The target was a KOW domain-containing protein from Chloroflexota.

Target sequence: MPDLQPGQNVTVNLIGLHIAEVEFGGSTTADGVIEAIDPETREITVRLNLSFSGQRFIIVSPARVSLV

Starting nanobody, numbered sequentially along the chain: QVQLVESGGGSVQAGGSLRLSCAASGRISSLNAMAWFRQAPGKERENVAVILLFSGRPYYAESVKGRFTISRDNAKNTVYLQMNSLKPEDTAVYYCAAKRPGDGFFFVPENYDYWGQGTQVTVSS

In silico complex, binder last:
């Protein structure tokens, strides 16, 4: 697994998320910055570069995240 | 297996303040976030604020930034929403919610597993 840290620029895999294709115009990825990492669950909070319904934050597993 | 009990709702004049509380009980160690949502008549339920439980980091809807504060008391398993500078457009039923780990936007109500009963907030002009 990559050594992920808050502040890193990442691409998030949106495939399989309920709203990804409808609201991202068919895009399968979104760019953002790691905001926080839960040390127990390893869940990653990402601040997306583009807002979504006025919100920019998504929680995803590390498998969805690639360093830029 | 998680119960959420809200309190603190009521009526207040514009410019006033209210503080909502949400007491969590049961298997709370499985939760990764707690949040406040609200629903005004004829509108969809919308996120107001989220707090990540491992860090205490808060997140807010743009319409409430600078006026509302979400906070947590770990010892009491209680989350609060301090609402200042209230406006008539803040009138709604406010719901406490909690979620287990899972991928998705934390502003989407469908990603939350447990819900309180709701408490009415009415702001008159």
């Amino acid at each position: 697994m990559p050594d992920l840290q808050p502040g890193q620029n990442v691409t998030v895999n949106l495939i399989g998320l309920h709203i990804a294709e409808v609201e991202f115009g068919g895009s399968t990825t979104a760019d953002g910055v790691i905001e926080a990492i839960d040390p127990e669950t390893r869940e990653i909070t990402v601040r997306l570069n583009l807002s979504f319904s006025g919100q920019r934050f998504i929680i995803v597993s590390p498998a969805r995240v690639s360093l830029v | 297996q998680v119960q959420l009990v809200e309190s603190g709702g009521g009526s207040v004049q514009a410019g006033g303040s209210l503080r909502l509380s949400c007491a969590a009980s049961g298997r709370i160690s499985s939760l990764n976030a707690m949040a406040w949502f609200r629903q005004a008549p004829g509108k969809e339920r919308e996120n107001v604020a989220v707090i990540l439980l491992f860090s205490g980091r808060p997140y807010y809807a743009e319409s409430v930034k600078g006026r509302f504060t979400i906070s947590r008391d770990n010892a009491k398993n209680t989350v609060y929403l301090q609402m200042n500078s209230l406006k008539p457009e803040d009138t709604a039923v406010y719901y406490c919610a909690a979620k287990r780990p899972g991928d998705g936007f934390f502003f989407v109500p469908e990603n939350y597993d447990y819900w309180g009963q709701g408490t009415q907030v009415t702001v008159s002009s």

All structures and outcomes here were computed by a structure prediction model, and binding was never measured.

Asp103Tyr, in the binder's CDR3, was predicted to be neutral. The aspartate had formed a salt bridge with target Arg64 and a hydrogen bond to the Ser61 backbone, but sat near the like charge of Glu43. Tyrosine gave up those bonds and lay against Glu43, Ile59, Val60 and Ser61, perhaps an even trade. The starting design remained the parent.

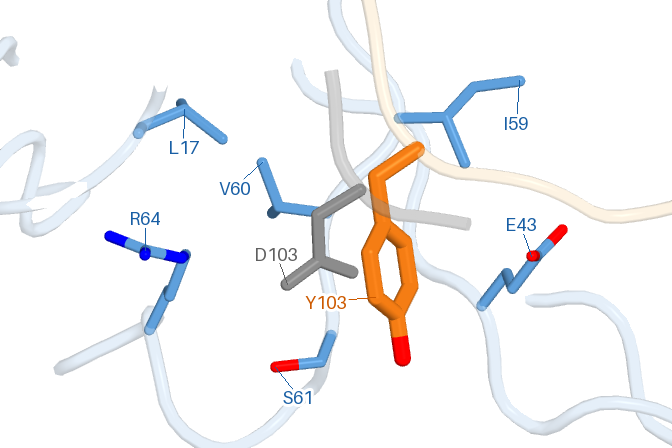
Asp103Tyr, with the old side chain gray, the new one orange, and target residues including Glu43, Val60 and Arg64 blue. The close-ups each come from a single predicted structure, whose polar contacts are dashed; only those that persist from model to model count as bonds in the text.

The CDR2 mutant Phe54Leu was a poorer predicted binder. The ring had rested on target Ile37, Asp38 and Pro39. Leucine may cover this patch less well, but the mutant could not be placed reliably, so its contacts offered no explanation.

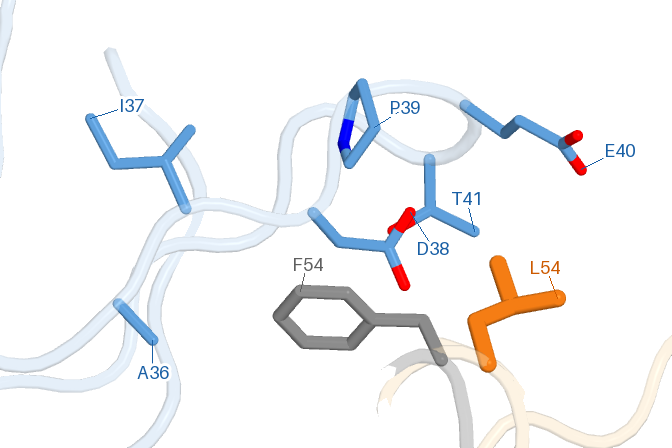
Phe54Leu beside target Ile37, Asp38 and Pro39.

Gly102Asn, in CDR3, left the score about level. The glycine backbone had hydrogen-bonded to target Glu43, whereas asparagine only grazed Glu43 and Ile59. New contacts from binder Phe105 and Val108 may have made up the difference. The parent was kept.

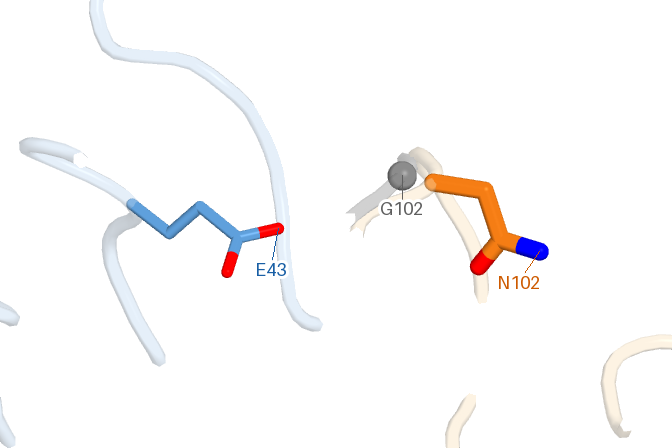
Gly102Asn next to target Glu43.

Pro101Arg, also in CDR3, gave a far better predicted binder and became the parent. Proline had only brushed target Thr41 and Glu43, while arginine settled against Thr41 without forming a salt bridge. Binder Asp103 was no longer close to Glu43, and binder Phe106 reached target Thr45. Removing proline's backbone constraint may have let the loop seat itself better.

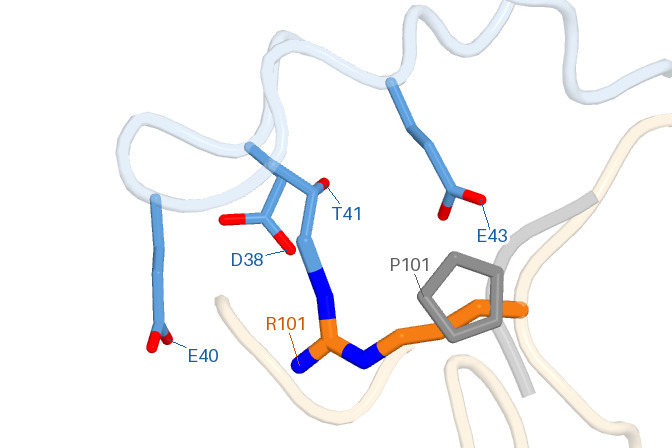
Pro101Arg with target Asp38, Glu40, Thr41 and Glu43.

Phe54Tyr was predicted to be neutral and was not retained. Tyrosine stayed on target Ile37, Asp38 and Pro39, lost the Ala36 contact and added a hydrogen bond to the Ile37 backbone. Either aromatic ring appeared to suit this patch.

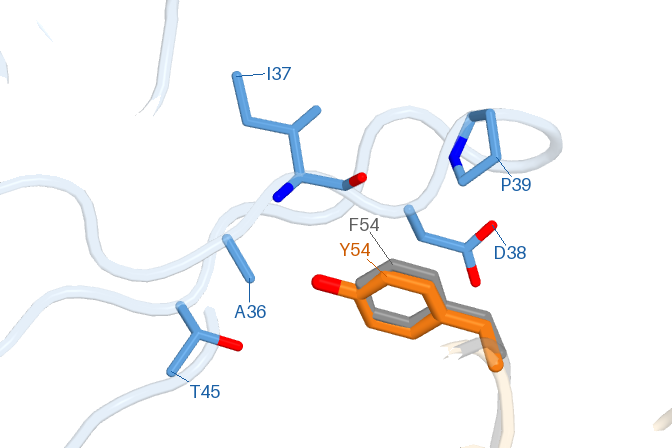
Phe54Tyr against target Ala36, Ile37, Asp38 and Pro39.

The Asp103Thr mutant scored about the same as the parent, which stayed in place. Threonine preserved the packing on target Leu17 and Val60 but lost the bonds to Ser61 and Arg64, while binder Arg57 gained a hydrogen bond to the target's Glu35 backbone. The salt bridge seemed dispensable.

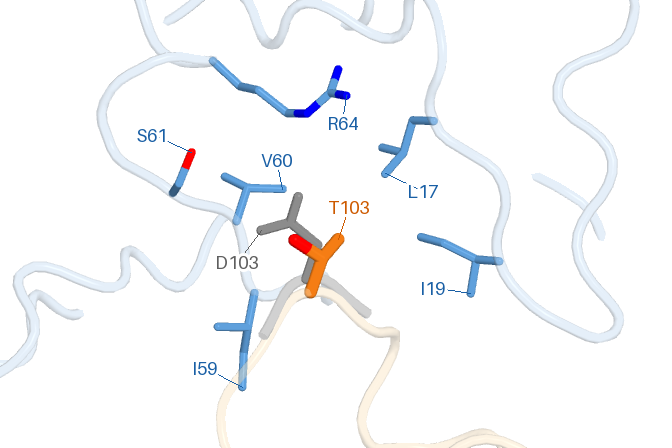
Asp103Thr near target Leu17, Val60, Ser61 and Arg64.

Substituting Phe107Asn in CDR3 was predicted to be deleterious. Phenylalanine had made only glancing contact with target Gln55; asparagine hydrogen-bonded to that residue's backbone and touched Arg56. However, the hydrogen bonds from binder Tyr59 to target Glu35 and from binder Gly102 to target Glu43 disappeared. The ring may have been supporting the loop's shape.

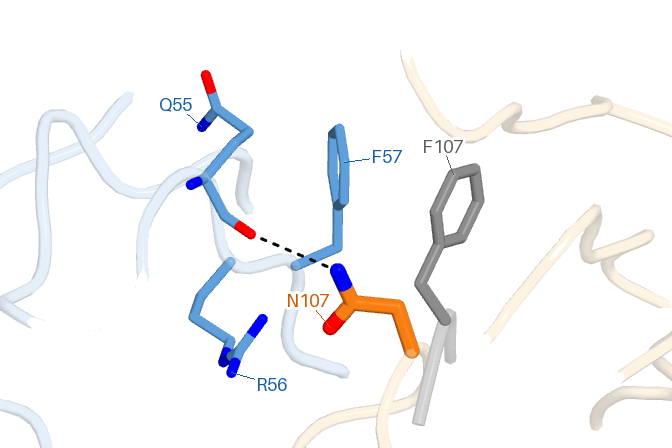
Phe107Asn alongside target Gln55, Arg56 and Phe57.

Gly104Ile, in the middle of CDR3, was far inferior by the score. Isoleucine kept glycine's backbone hydrogen bond with target Ile59 and added side-chain contact there, and binder Arg101 gained a salt bridge to target Glu40. These contacts did not explain the drop. Possibly the loop needed a backbone conformation that glycine adopts more easily.

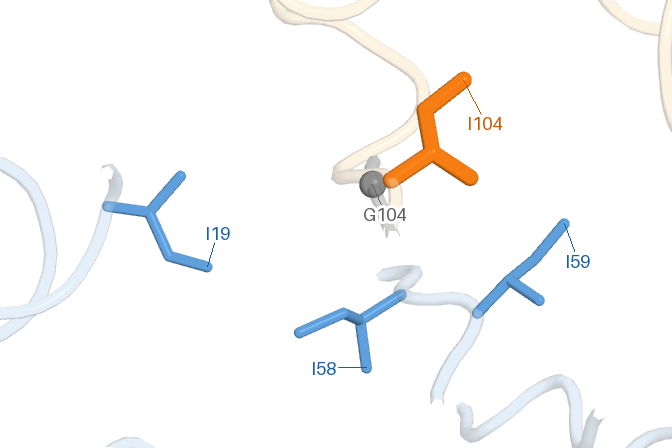
Gly104Ile with target Ile19, Ile58 and Ile59.

Asp103Arg made a much poorer predicted binder. Arginine retained only the contact with target Val60, losing Leu17, Ser61 and Arg64. Tyrosine and threonine had shed the same polar bonds without penalty, so the likelier problem was a long, positive side chain near the target's Arg64.

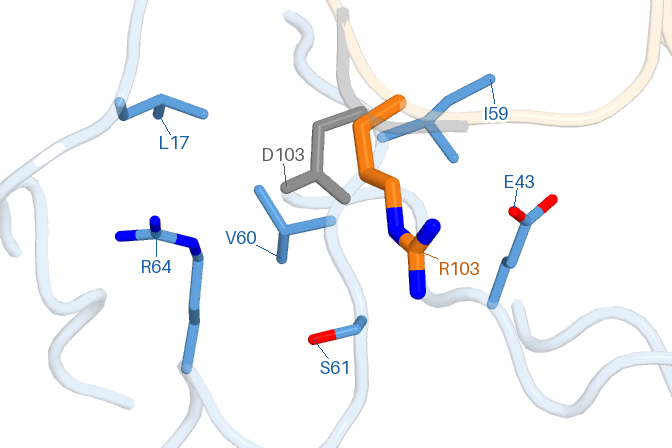
Asp103Arg near target Leu17, Val60 and Arg64.

By the score, Phe54Arg was inferior to the parent. Arginine left the ring's contacts with target Ala36, Ile37 and Pro39 to form salt bridges with Asp38 and Glu40. Binder Leu52 also came off target Thr45, and binder Gly102 lost its bond to Glu43. The charge pairs apparently did not repay the lost contacts in this parent.

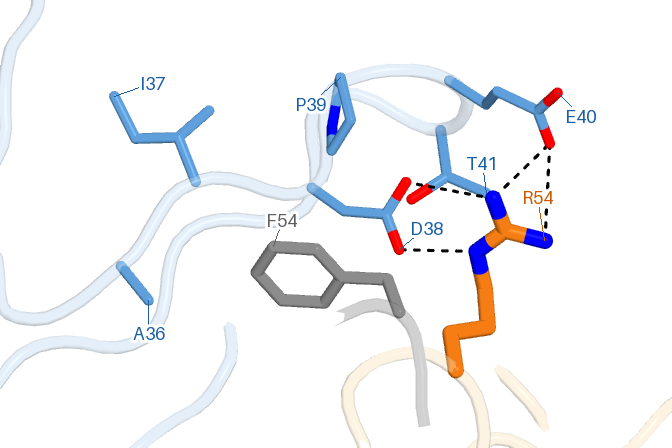
Phe54Arg with target Ile37, Asp38, Pro39 and Glu40.

The CDR3 substitution Phe106Tyr was predicted to be strongly deleterious. Both rings lay on target Thr45, Phe57 and Ile59, and tyrosine added a hydrogen bond to Thr45. Binder Leu52, though, lost its own contact with Thr45. The hydroxyl may have crowded this largely nonpolar site, or been costly to strip of water.

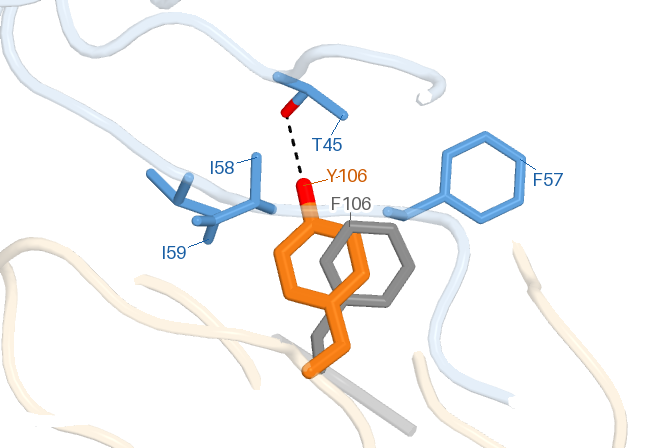
Phe106Tyr against target Thr45, Phe57 and Ile59.

Gly104Leu was a poorer predicted binder. Like isoleucine, leucine kept the backbone bond with target Ile59 and packed against it. Amid other shifts, binder Phe105 lost contact with target Leu48 and binder Tyr59 lost its hydrogen bond to Glu35. Both results suggested that the loop accommodated bulk poorly at this position.

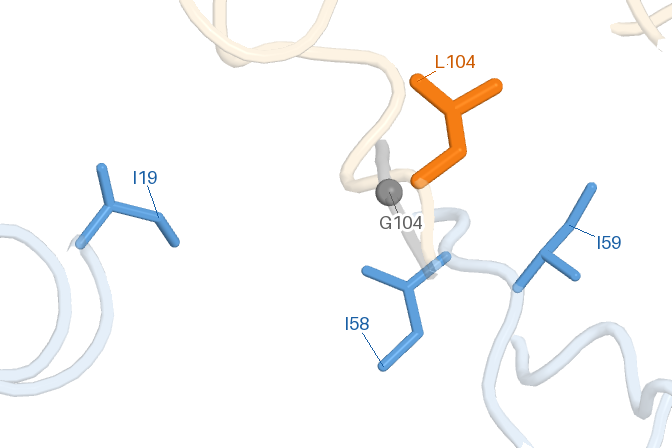
Gly104Leu with target Ile19, Ile58 and Ile59.

Phe106Leu was superior by the score and became the parent. Leucine gave up target Thr45 but stayed on Phe57 and Ile59, and its backbone formed a hydrogen bond with that of Phe57. Binder Asn32, in CDR1, also reached Ile59, while binder Asp103 left Leu17. A smaller nonpolar side chain probably let the loop lie closer along the target strand, consistent with the poor showing of the larger tyrosine.

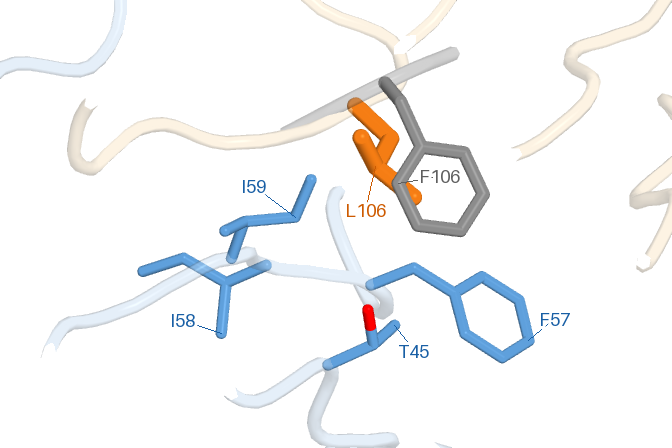
Phe106Leu beside target Thr45, Phe57 and Ile59.

Arg101Asn was predicted to be neutral, and arginine was kept. Asparagine only skimmed target Thr41 and Glu43, much as proline had. Since losing arginine's charge and its packing on Thr41 cost little, the earlier gain probably owed more to the removal of proline.

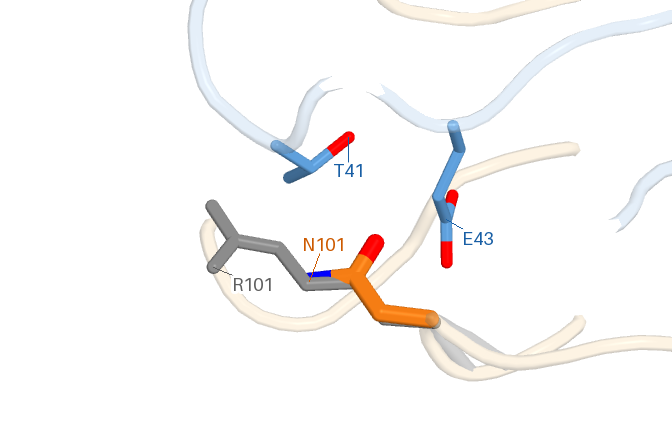
Arg101Asn near target Thr41 and Glu43.

Asp103Thr, now alongside Leu106, was predicted to be beneficial and was carried forward. Threonine again dropped the bonds to target Ser61 and Arg64, but it held Val60 and restored the Leu17 contact that aspartate had lost. Binder Phe105 extended to target Val22 and Phe57, although binder Glu110 came near the like-charged Glu21. The substitution may have helped here because there was now nonpolar packing to recover.

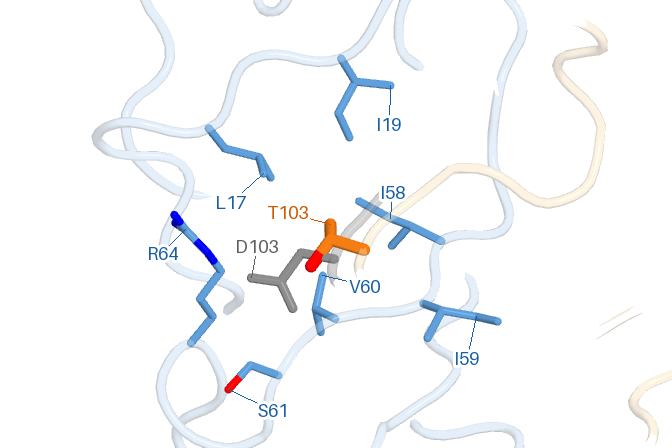
Asp103Thr with target Leu17, Ile19, Val60 and Arg64.

On this parent, Phe54Arg was an about equal predicted binder and was not adopted. Arginine again formed salt bridges with target Asp38 and Glu40 and left Ala36 and Ile37, but this time it stayed on Pro39. The Leu52 and Gly102 contacts of the binder survived, and its Thr103 gained target Ile19, which may explain the milder result.

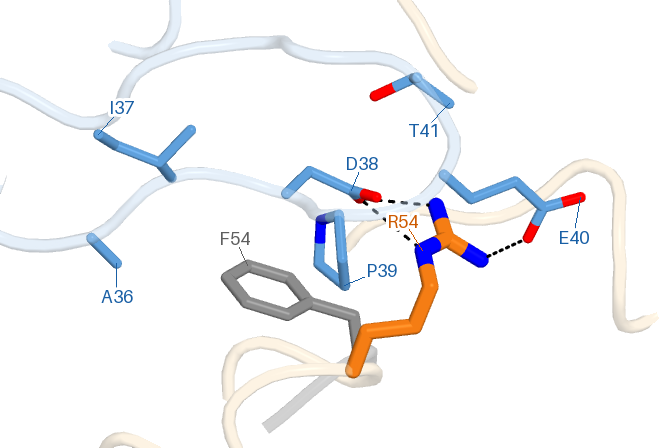
Phe54Arg beside target Asp38, Pro39 and Glu40.

The best design combined Pro101Arg, Asp103Thr and Phe106Leu. It was a far better predicted binder than the starting nanobody, with a confidently modelled interface.

Final sequence: QVQLVESGGGSVQAGGSLRLSCAASGRISSLNAMAWFRQAPGKERENVAVILLFSGRPYYAESVKGRFTISRDNAKNTVYLQMNSLKPEDTAVYYCAAKRRGTGFLFVPENYDYWGQGTQVTVSS

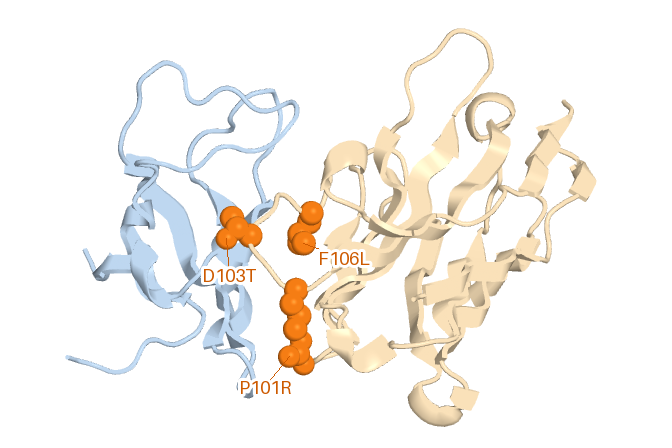
The final complex, with the target pale blue, the binder pale orange and the side chains that differ from the start as orange spheres.

For this target, the predictions favored a CDR3 that lay along the strand from Phe57 to Val60, held by backbone hydrogen bonds from binder positions 104 and 106. They preferred glycine at 104 over bulky aliphatic residues, and leucine at 106 over phenylalanine and especially tyrosine. Between them, binder Phe105, which was never varied, covered a hydrophobic patch including target Ile19, Val22, Phe24, Leu48 and Ile58. Position 103 did best with a small, uncharged threonine against target Leu17 and Val60 once Leu106 was present, and poorly with arginine. Position 101 was better with arginine or asparagine than proline, and 107 with phenylalanine than asparagine.

In CDR2, the predictions favored an aromatic ring at 54 over target Ile37 to Pro39; leucine did worse, and arginine at best broke even. Binder Arg57 and Tyr59 supplied polar partners for target Glu35, as Asn32 and the Gly102 backbone did for Glu43. Overall, close nonpolar fit and backbone pairing were favored, while adding side-chain hydrogen bonds or salt bridges brought no predicted gain by itself.